# A nanobody against an HPr-related protein

The nanobody covered a surface where helices met strands and loops, with a hydrophobic patch bordered by charged side chains. The target was an HPr-related phosphotransferase system protein from Eubacteriales. All structures were computed, and every statement about binding came from a prediction of the interface, with nothing measured.

Target sequence: MKTLTARIKVPEGLHVKPASKIFMEARKYGCRITAFGSERQADCKNIMELLSLEAAFGEELRFEFDGAGEEKAREAFKLLLRET

Starting nanobody: QVQLVESGGGLVQAGDSLRLSCAASGRTFSDPGYGWFRQALGKEREFVAVIFRRRGSIYYTDSVKGRFTISRDNAKNTVYLQMNSLKPEDTAVYYCARGDYVPVPGTRYRTLYLYWGQGTQVTVSS

Folding the sequences together gives this model.
């Protein structure tokens, strides 16, 4: 299992565009990819769960990567979340 | 259990408007939000519009943004989808869905769409 912490840098928060980028990247890997907020969690392979987080600008999310390709997935997310 | 019944679908021409309604009934202990989804023939179901309760966020899929409006009337337990400037590409069965909070180990929740209506057909001819 690998982890990554990232802060939401988009002023509008985790809306459809950034959520779709996470969703599309997550689908490339066989591992489970879970985003954790303070009270909620979301399967990153489910766009509706990601949107349901309603994560705001400046909120910190923790990602867990568990299974096949977890190291590659974490490294991909590290780059992806730096750009968002 | 929650029951959802969609109405307002039909056959219209490109450029027309339709208003879909989704009446909710049954016991409601939690209300994380509602969504409209659609499924065109031979395609996977996709979200169209969602309205969440916690922060009041409203999201639309890009292809309908600016044309469709989701709203809700809590007194009537009804959610609406106003569809303007309809295109042939909007042709689909439209489903209303309601979320629920599903507890997971620890003190966290997932929001899952567990309650679905039977669907209403919207057909847009050119």
């Amino acid at each position: 299992m690998k982890t990554l912490t990232a802060r939401i840098k988009v002023p509008e928060g985790l809306h459809v565009k950034p959520a779709s980028k996470i969703f599309m990247e997550a689908r490339k890997y066989g591992c489970r990819i879970t985003a954790f907020g303070s009270e909620r969690q979301a399967d990153c392979k489910n766009i509706m769960e990601l949107l349901s987080l309603e994560a705001a600008f400046g909120e910190e999310l923790r990602f867990e990567f568990d299974g096949a390709g977890e190291e590659k997935a974490r490294e991909a997310f590290k780059l992806l979340l730096r750009e968002t | 259990q929650v029951q959802l019944v969609e109405s307002g679908g039909g056959l219209v021409q490109a450029g027309d408007s339709l208003r879909l309604s989704c009446a909710a009934s049954g016991r409601t202990f939690s209300d994380p939000g509602y969504g409209w989804f659609r499924q065109a023939l031979g395609k996977e179901r996709e979200f169209v519009a969602v309205i969440f309760r916690r922060r009041g966020s409203i999201y639309y899929t890009d292809s309908v943004k600016g044309r469709f409006t989701i709203s809700r009337d809590n007194a009537k337990n009804t959610v609406y989808l106003q569809m303007n400037s309809l295109k042939p590409e909007d042709t689909a069965v439209y489903y209303c869905a309601r979320g629920d909070y599903v507890p997971v180990p620890g003190t966290r929740y997932r929001t899952l769409y567990l309650y679905w209506g039977q669907g209403t057909q919207v057909t847009v001819s050119s």

Residues were numbered sequentially along each chain, without an antibody scheme. The binder's framework and CDR2 lay over target V16, M48 and L51, CDR2 also met E54, and CDR3 ran along E39, R40 and Q41. Every swap was in the binder, and each mutant was compared with the reference, the best design up to that point.

## G56->P/Y109->E

Predicted affinity for the target after G56->P/Y109->E was greatly reduced. In CDR2, G56 had grazed target E54, while in CDR3 the backbone of Y109 had hydrogen-bonded to target E39 and Q41. The mutant could not be placed reliably. Proline may have strained the loop, or the new glutamate may have been repelled by E39.

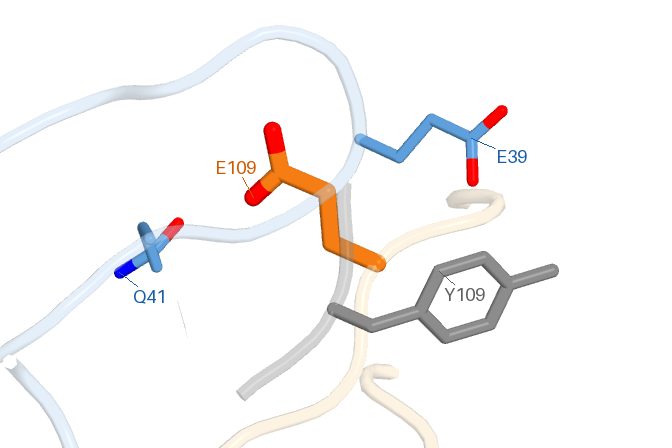
Y109->E near target E39 and Q41, with the old side chain gray, the new one orange and target residues blue. These views use one predicted model apiece and draw its polar contacts as dashes; the text counts only contacts that most of the models share.

## R54->A/G56->S/S57->A/V104->G

From what the model said, these swaps likely diminished binding sharply. Binder R54 had formed a salt bridge with target E54 and a hydrogen bond to the L53 backbone, and binder S57 had bonded to E54 through both backbone and side chain. A54 only brushed E54, S56 and A57 made no lasting contact, and G104 lost valine's contact with target Q41. Binder R55 also lost its hold on E54, so the polar network there had largely dissolved.

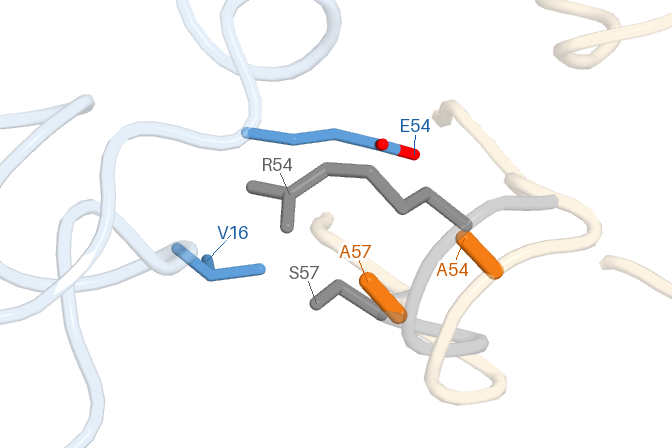
R54->A and S57->A with target V16 and E54, the old binder overlaid on the new pose.

## R54->Q/S57->D

The model suggested that R54->Q/S57->D left affinity far lower than before. Q54 hydrogen-bonded to target R40 but gave up arginine's bonds to L53 and E54. D57 replaced serine's hydrogen bonds with a negative charge beside E54, and binder R55 lost its backbone bond there. Removing a cation and adding an anion probably suited this glutamate poorly.

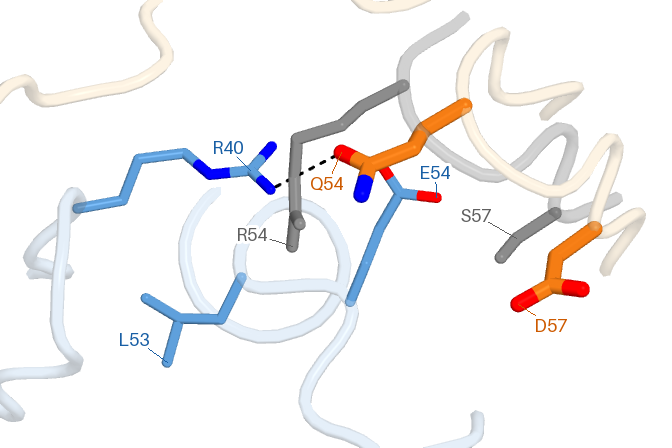
R54->Q and S57->D with target R40, L53 and E54.

## S57->N/T107->A

Predicted affinity after S57->N/T107->A was essentially unchanged. N57 kept a hydrogen bond to target E54, and A107 lost only a marginal contact with E39. Elsewhere, binder Y101 gained bonds to target S52, while binder V104 and R108 lost contacts, perhaps in an even trade. The starting design remained the reference.

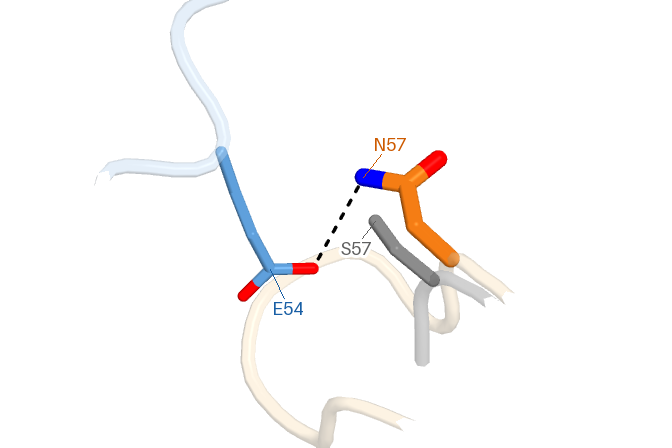
S57->N beside target E54.

## R55->P/S57->T/R110->Y/T111->K

According to the model, these swaps likely had little effect on binding. P55 and T57 let go of target E54, and arginine's salt bridge to target E59 disappeared. In the shifted pose, Y110 paired its backbone with target E39 and Q41, and K111, whose threonine had touched target S52, took over the salt bridge to E49 from R110. The CDR3 rearrangement may have offset the CDR2 losses.

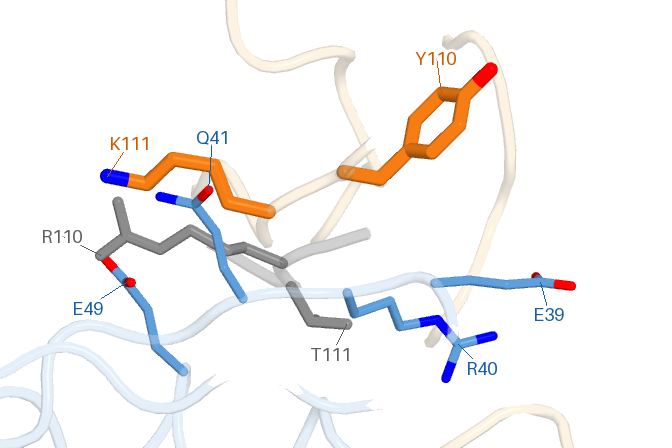
R110->Y and T111->K with target E39, R40, Q41 and E49, the old binder overlaid on the new pose.

## R55->P/Y109->N

The model put affinity lower than before with R55->P/Y109->N. P55 again lost the contacts with target E54 and E59. The pose moved: N109 lay against target E39, R40 and Q41, hydrogen-bonding to the last, and binder R110 paired with the E39 backbone. Binder F47 left target M48, and F52 left E54. Since proline had been tolerated in the previous mutant, its effect seemed to depend on the accompanying swaps.

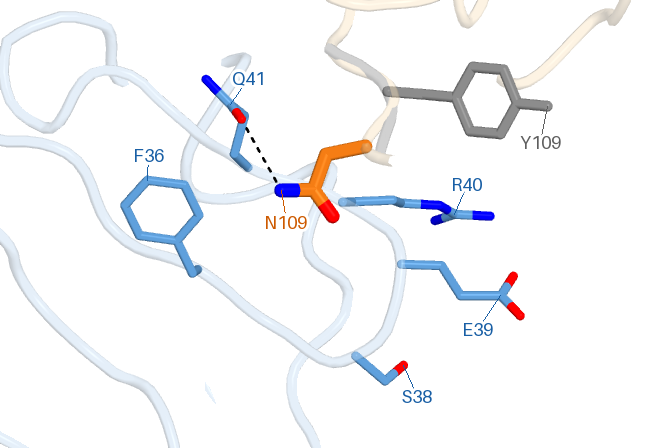
Y109->N with target F36, S38, E39, R40 and Q41.

## R54->L/R55->H

Computed affinity after R54->L/R55->H was much reduced. Both new residues touched target E54 and bonded to it through their backbones, but the salt bridges to E54 and E59 were gone, as was the bond to L53. Binder F47 also lost target V16. Contact alone apparently could not replace charge pairing at this acidic edge.

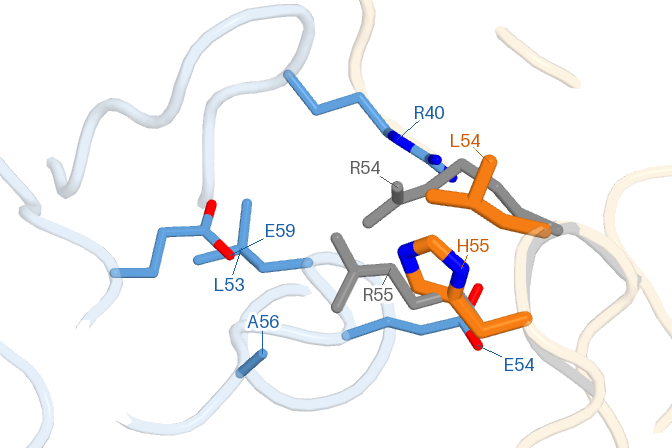
R54->L and R55->H with target R40, L53, E54, A56 and E59.

## F52->I/S57->D/V104->G/L112->Q

The model indicated that these swaps likely weakened binding severely. Binder F52 had rested on target L51, S52 and E54, S57 had bonded to E54, V104 had touched Q41, and L112 had leaned on E49. No trustworthy pose emerged. Lost hydrophobic bulk and an acid near E54 were both plausible causes.

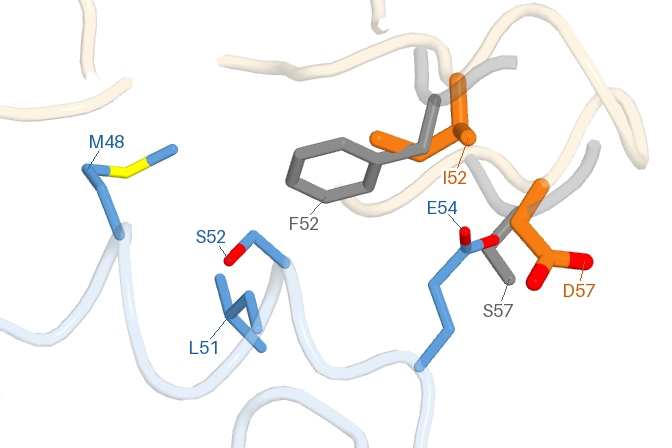
F52->I and S57->D with target M48, L51, S52 and E54, the mutant overlaid on the earlier pose.

## S57->N/G99->A

The model suggested that S57->N/G99->A left affinity higher than before. N57 retained a hydrogen bond to target E54, while CDR3 position 99 had no persistent target contact as either residue. These contacts did not explain the gain. S57->N had been neutral alongside T107->A, so alanine may have helped by stiffening CDR3, but it was never tried alone.

Both swaps entered the reference. In its model, binder R110 made the backbone bonds to target E39 and Q41, and Y109 lay across F36, E39, R40 and Q41.

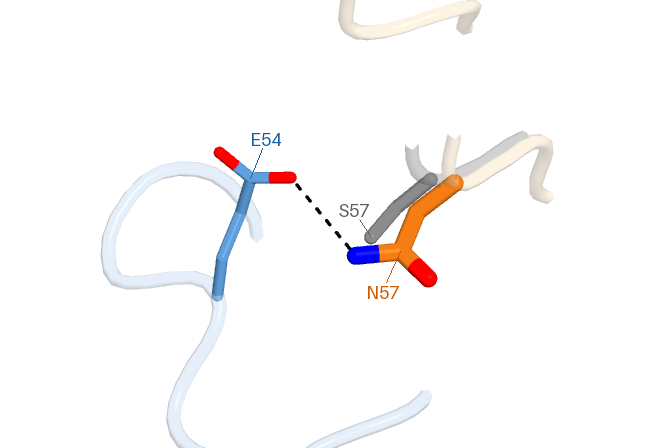
S57->N next to target E54.

## Y109->P/T111->K

Predicted affinity after Y109->P/T111->K was reduced. P109 stayed against much of the same target stretch and gained a backbone bond to Q41, but lost tyrosine's hydrogen bond to target R62. K111 merely touched Q41, whereas threonine had bonded to the Q41 backbone and to E49. New polar contacts from binder R54 and Y101 evidently did not compensate.

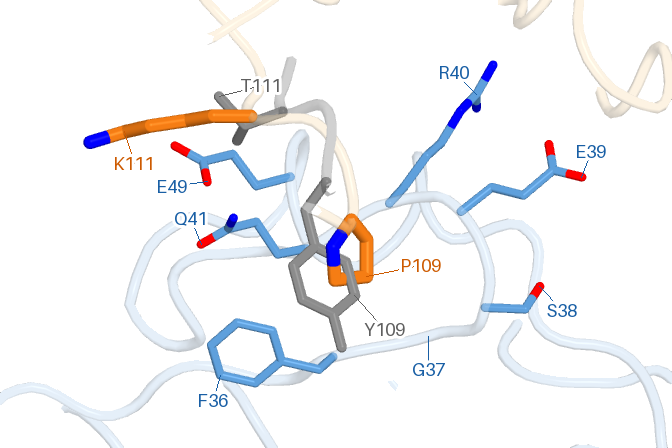
Y109->P and T111->K with the target stretch from F36 to Q41, and E49.

## G56->H/R110->L

From what the model said, G56->H/R110->L likely diminished binding greatly. G56 had skimmed target E54, and R110 had supplied the backbone pairing with E39 and Q41. The mutant's placement was too uncertain to interpret. Leucine could in principle make the same backbone bonds, so a need for glycine's flexibility at 56 was one possible explanation.

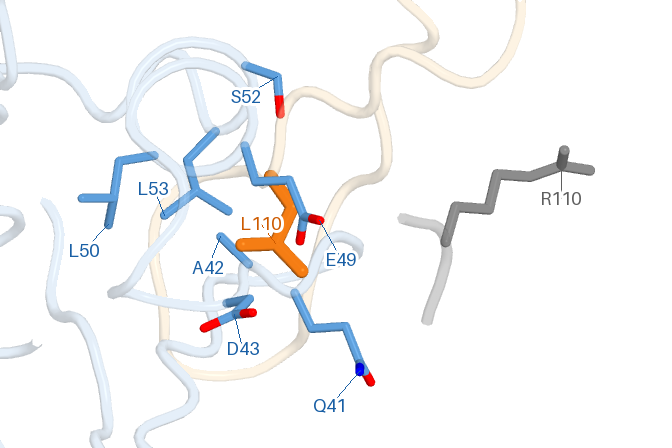
R110->L near target Q41, D43, E49 and L53, the mutant overlaid on the earlier pose.

## F52->H/Y109->Q

The model left affinity far lower than before with F52->H/Y109->Q. Two aromatic contacts were altered together, F52 over target L51, S52 and E54, and Y109 over F36 and E39 to Q41. No dependable complex was predicted, perhaps because the smaller, more polar replacements covered these surfaces poorly.

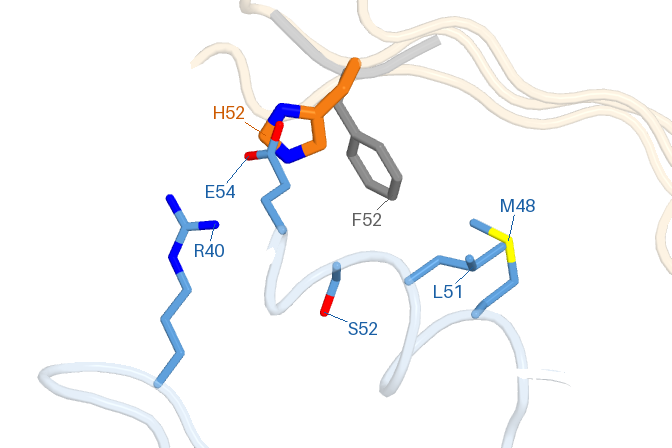
F52->H with target R40, M48, L51, S52 and E54, the mutant overlaid on the earlier pose.

## F52->I/R110->S

Expected affinity after F52->I/R110->S was sharply reduced. Yet I52 still touched target L51, S52 and E54, and S110 kept the backbone bonds to E39 and Q41. The contacts offered no explanation, though a flat ring may have fitted better than a branched chain, or arginine's charge may have mattered.

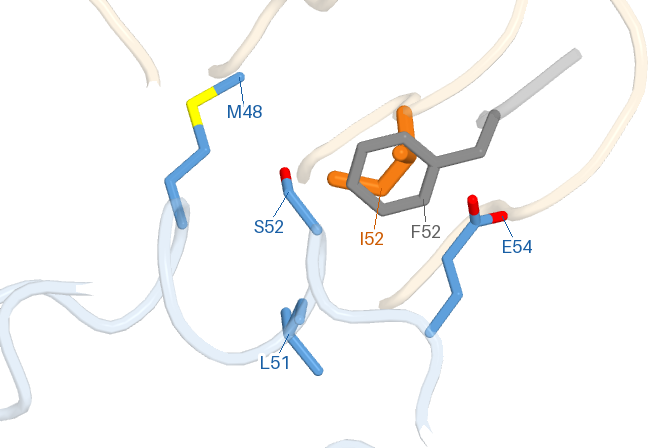
F52->I with target M48, L51, S52 and E54.

## F52->N/R54->K

By the model's account, F52->N/R54->K likely cost a great deal of binding. In this reference, F52 covered target L51, S52 and E54, and R54 lay against target R40 despite their like charges. The mutant found no reliable pose. Lysine preserved the charge, but that could not be judged separately from the loss of the ring.

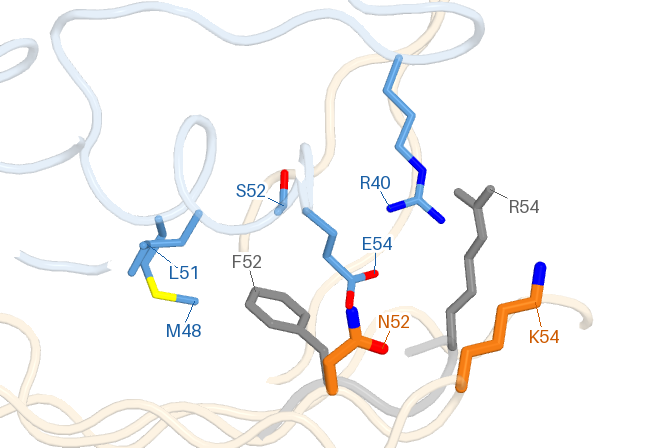
F52->N and R54->K with target R40, M48, L51, S52 and E54, the mutant overlaid on the earlier pose.

## Y101->F/L112->M

The model suggested that Y101->F/L112->M raised affinity. In CDR3, F101 remained against target R40 and S52 without tyrosine's hydrogen bond to R40. M112 kept leucine's contacts with target M48 and E49 but not S52, and binder F52 now reached M48 too. Better hydrophobic packing may have outweighed the lost bond. Both swaps were carried into the reference.

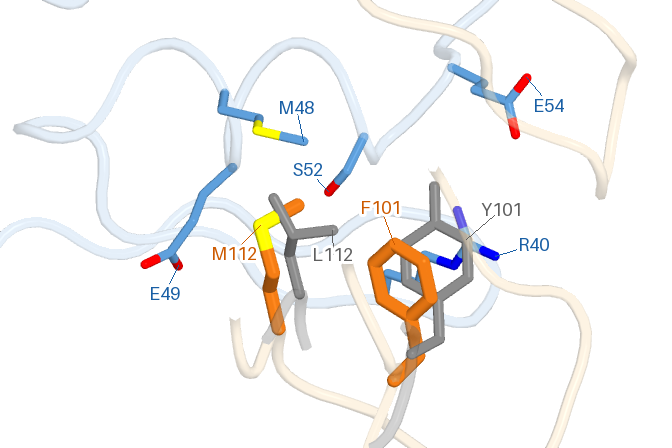
Y101->F and L112->M with target R40, M48, E49, S52 and E54.

## D31->N/N57->S/T111->K/Y113->E

Predicted affinity after these swaps was improved. In CDR1, N31 kept the backbone bond to target R40. The restored S57 made the same contacts with E54 as asparagine had in the latest reference. K111 touched Q41 as threonine had, and position 113 was clear of the target before and after. The unchanged contacts left the gain unexplained, and no single swap could be credited. All four joined the reference.

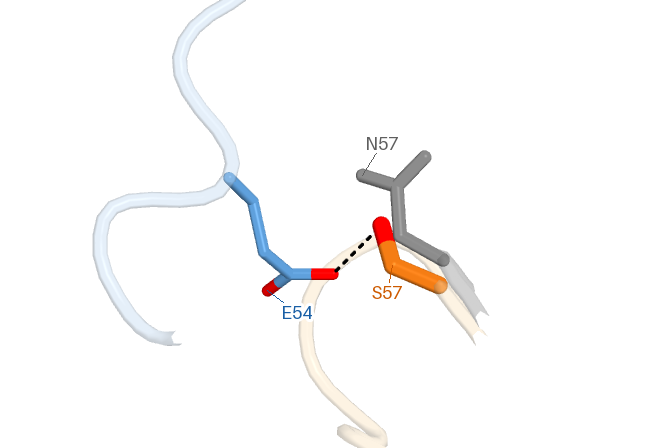
N57->S beside target E54.

## F52->W/R54->E

From what the model said, F52->W/R54->E likely diminished binding greatly. W52 kept the contacts with target M48, L51, S52 and E54 and added a hydrogen bond to the L51 backbone. The new glutamate formed a salt bridge with target R40, but sat near target E39 and lost arginine's bonds to target L53 and E54. The charge reversal seemed the likelier cause, although tryptophan's bulk could not be excluded.

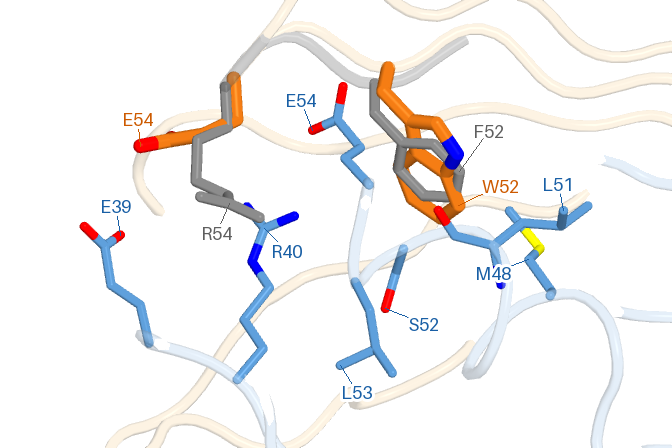
F52->W and R54->E with target E39, R40, M48 and L51 to E54.

## What the predictions favored

The best design carried D31->N/G99->A/Y101->F/T111->K/L112->M/Y113->E. Its interface was modelled with confidence, and its predicted binding was far better than at the start.

Final nanobody: QVQLVESGGGLVQAGDSLRLSCAASGRTFSNPGYGWFRQALGKEREFVAVIFRRRGSIYYTDSVKGRFTISRDNAKNTVYLQMNSLKPEDTAVYYCARADFVPVPGTRYRKMELYWGQGTQVTVSS

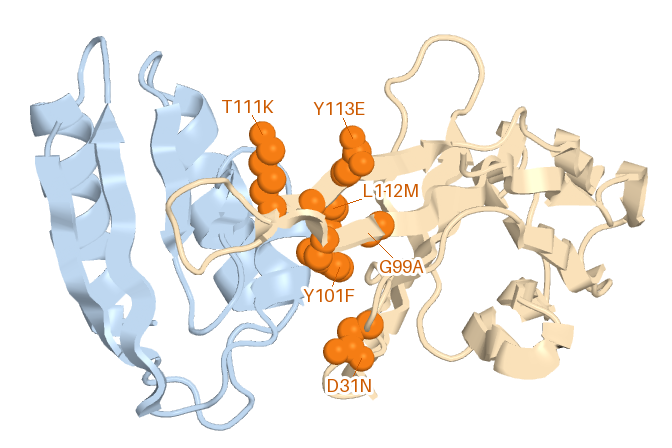
The final complex, with the target pale blue, the binder pale orange and side chains differing from the start as orange spheres.

The predictions favored hydrophobic cover for target V16, M48 and L51, supplied by binder F37, F47, V50, F52, Y59, M112 and L114. At target E54 they favored cations and hydrogen-bond donors: binder R54, R55, which also paired with target E59, and serine or asparagine at 57. Along target F36 to Q41 they favored aromatic rings at binder 101 and 109 and backbone pairing from 110. Lysine at 111 appeared in neutral, weaker and stronger predictions, so its value remained uncertain.

Every mutant that replaced binder F52, R54, G56 or Y109 was predicted to bind worse, although each carried other swaps too. The predictions therefore favored keeping those four residues, and avoiding acidic side chains at binder 54 and 57, beside target E54.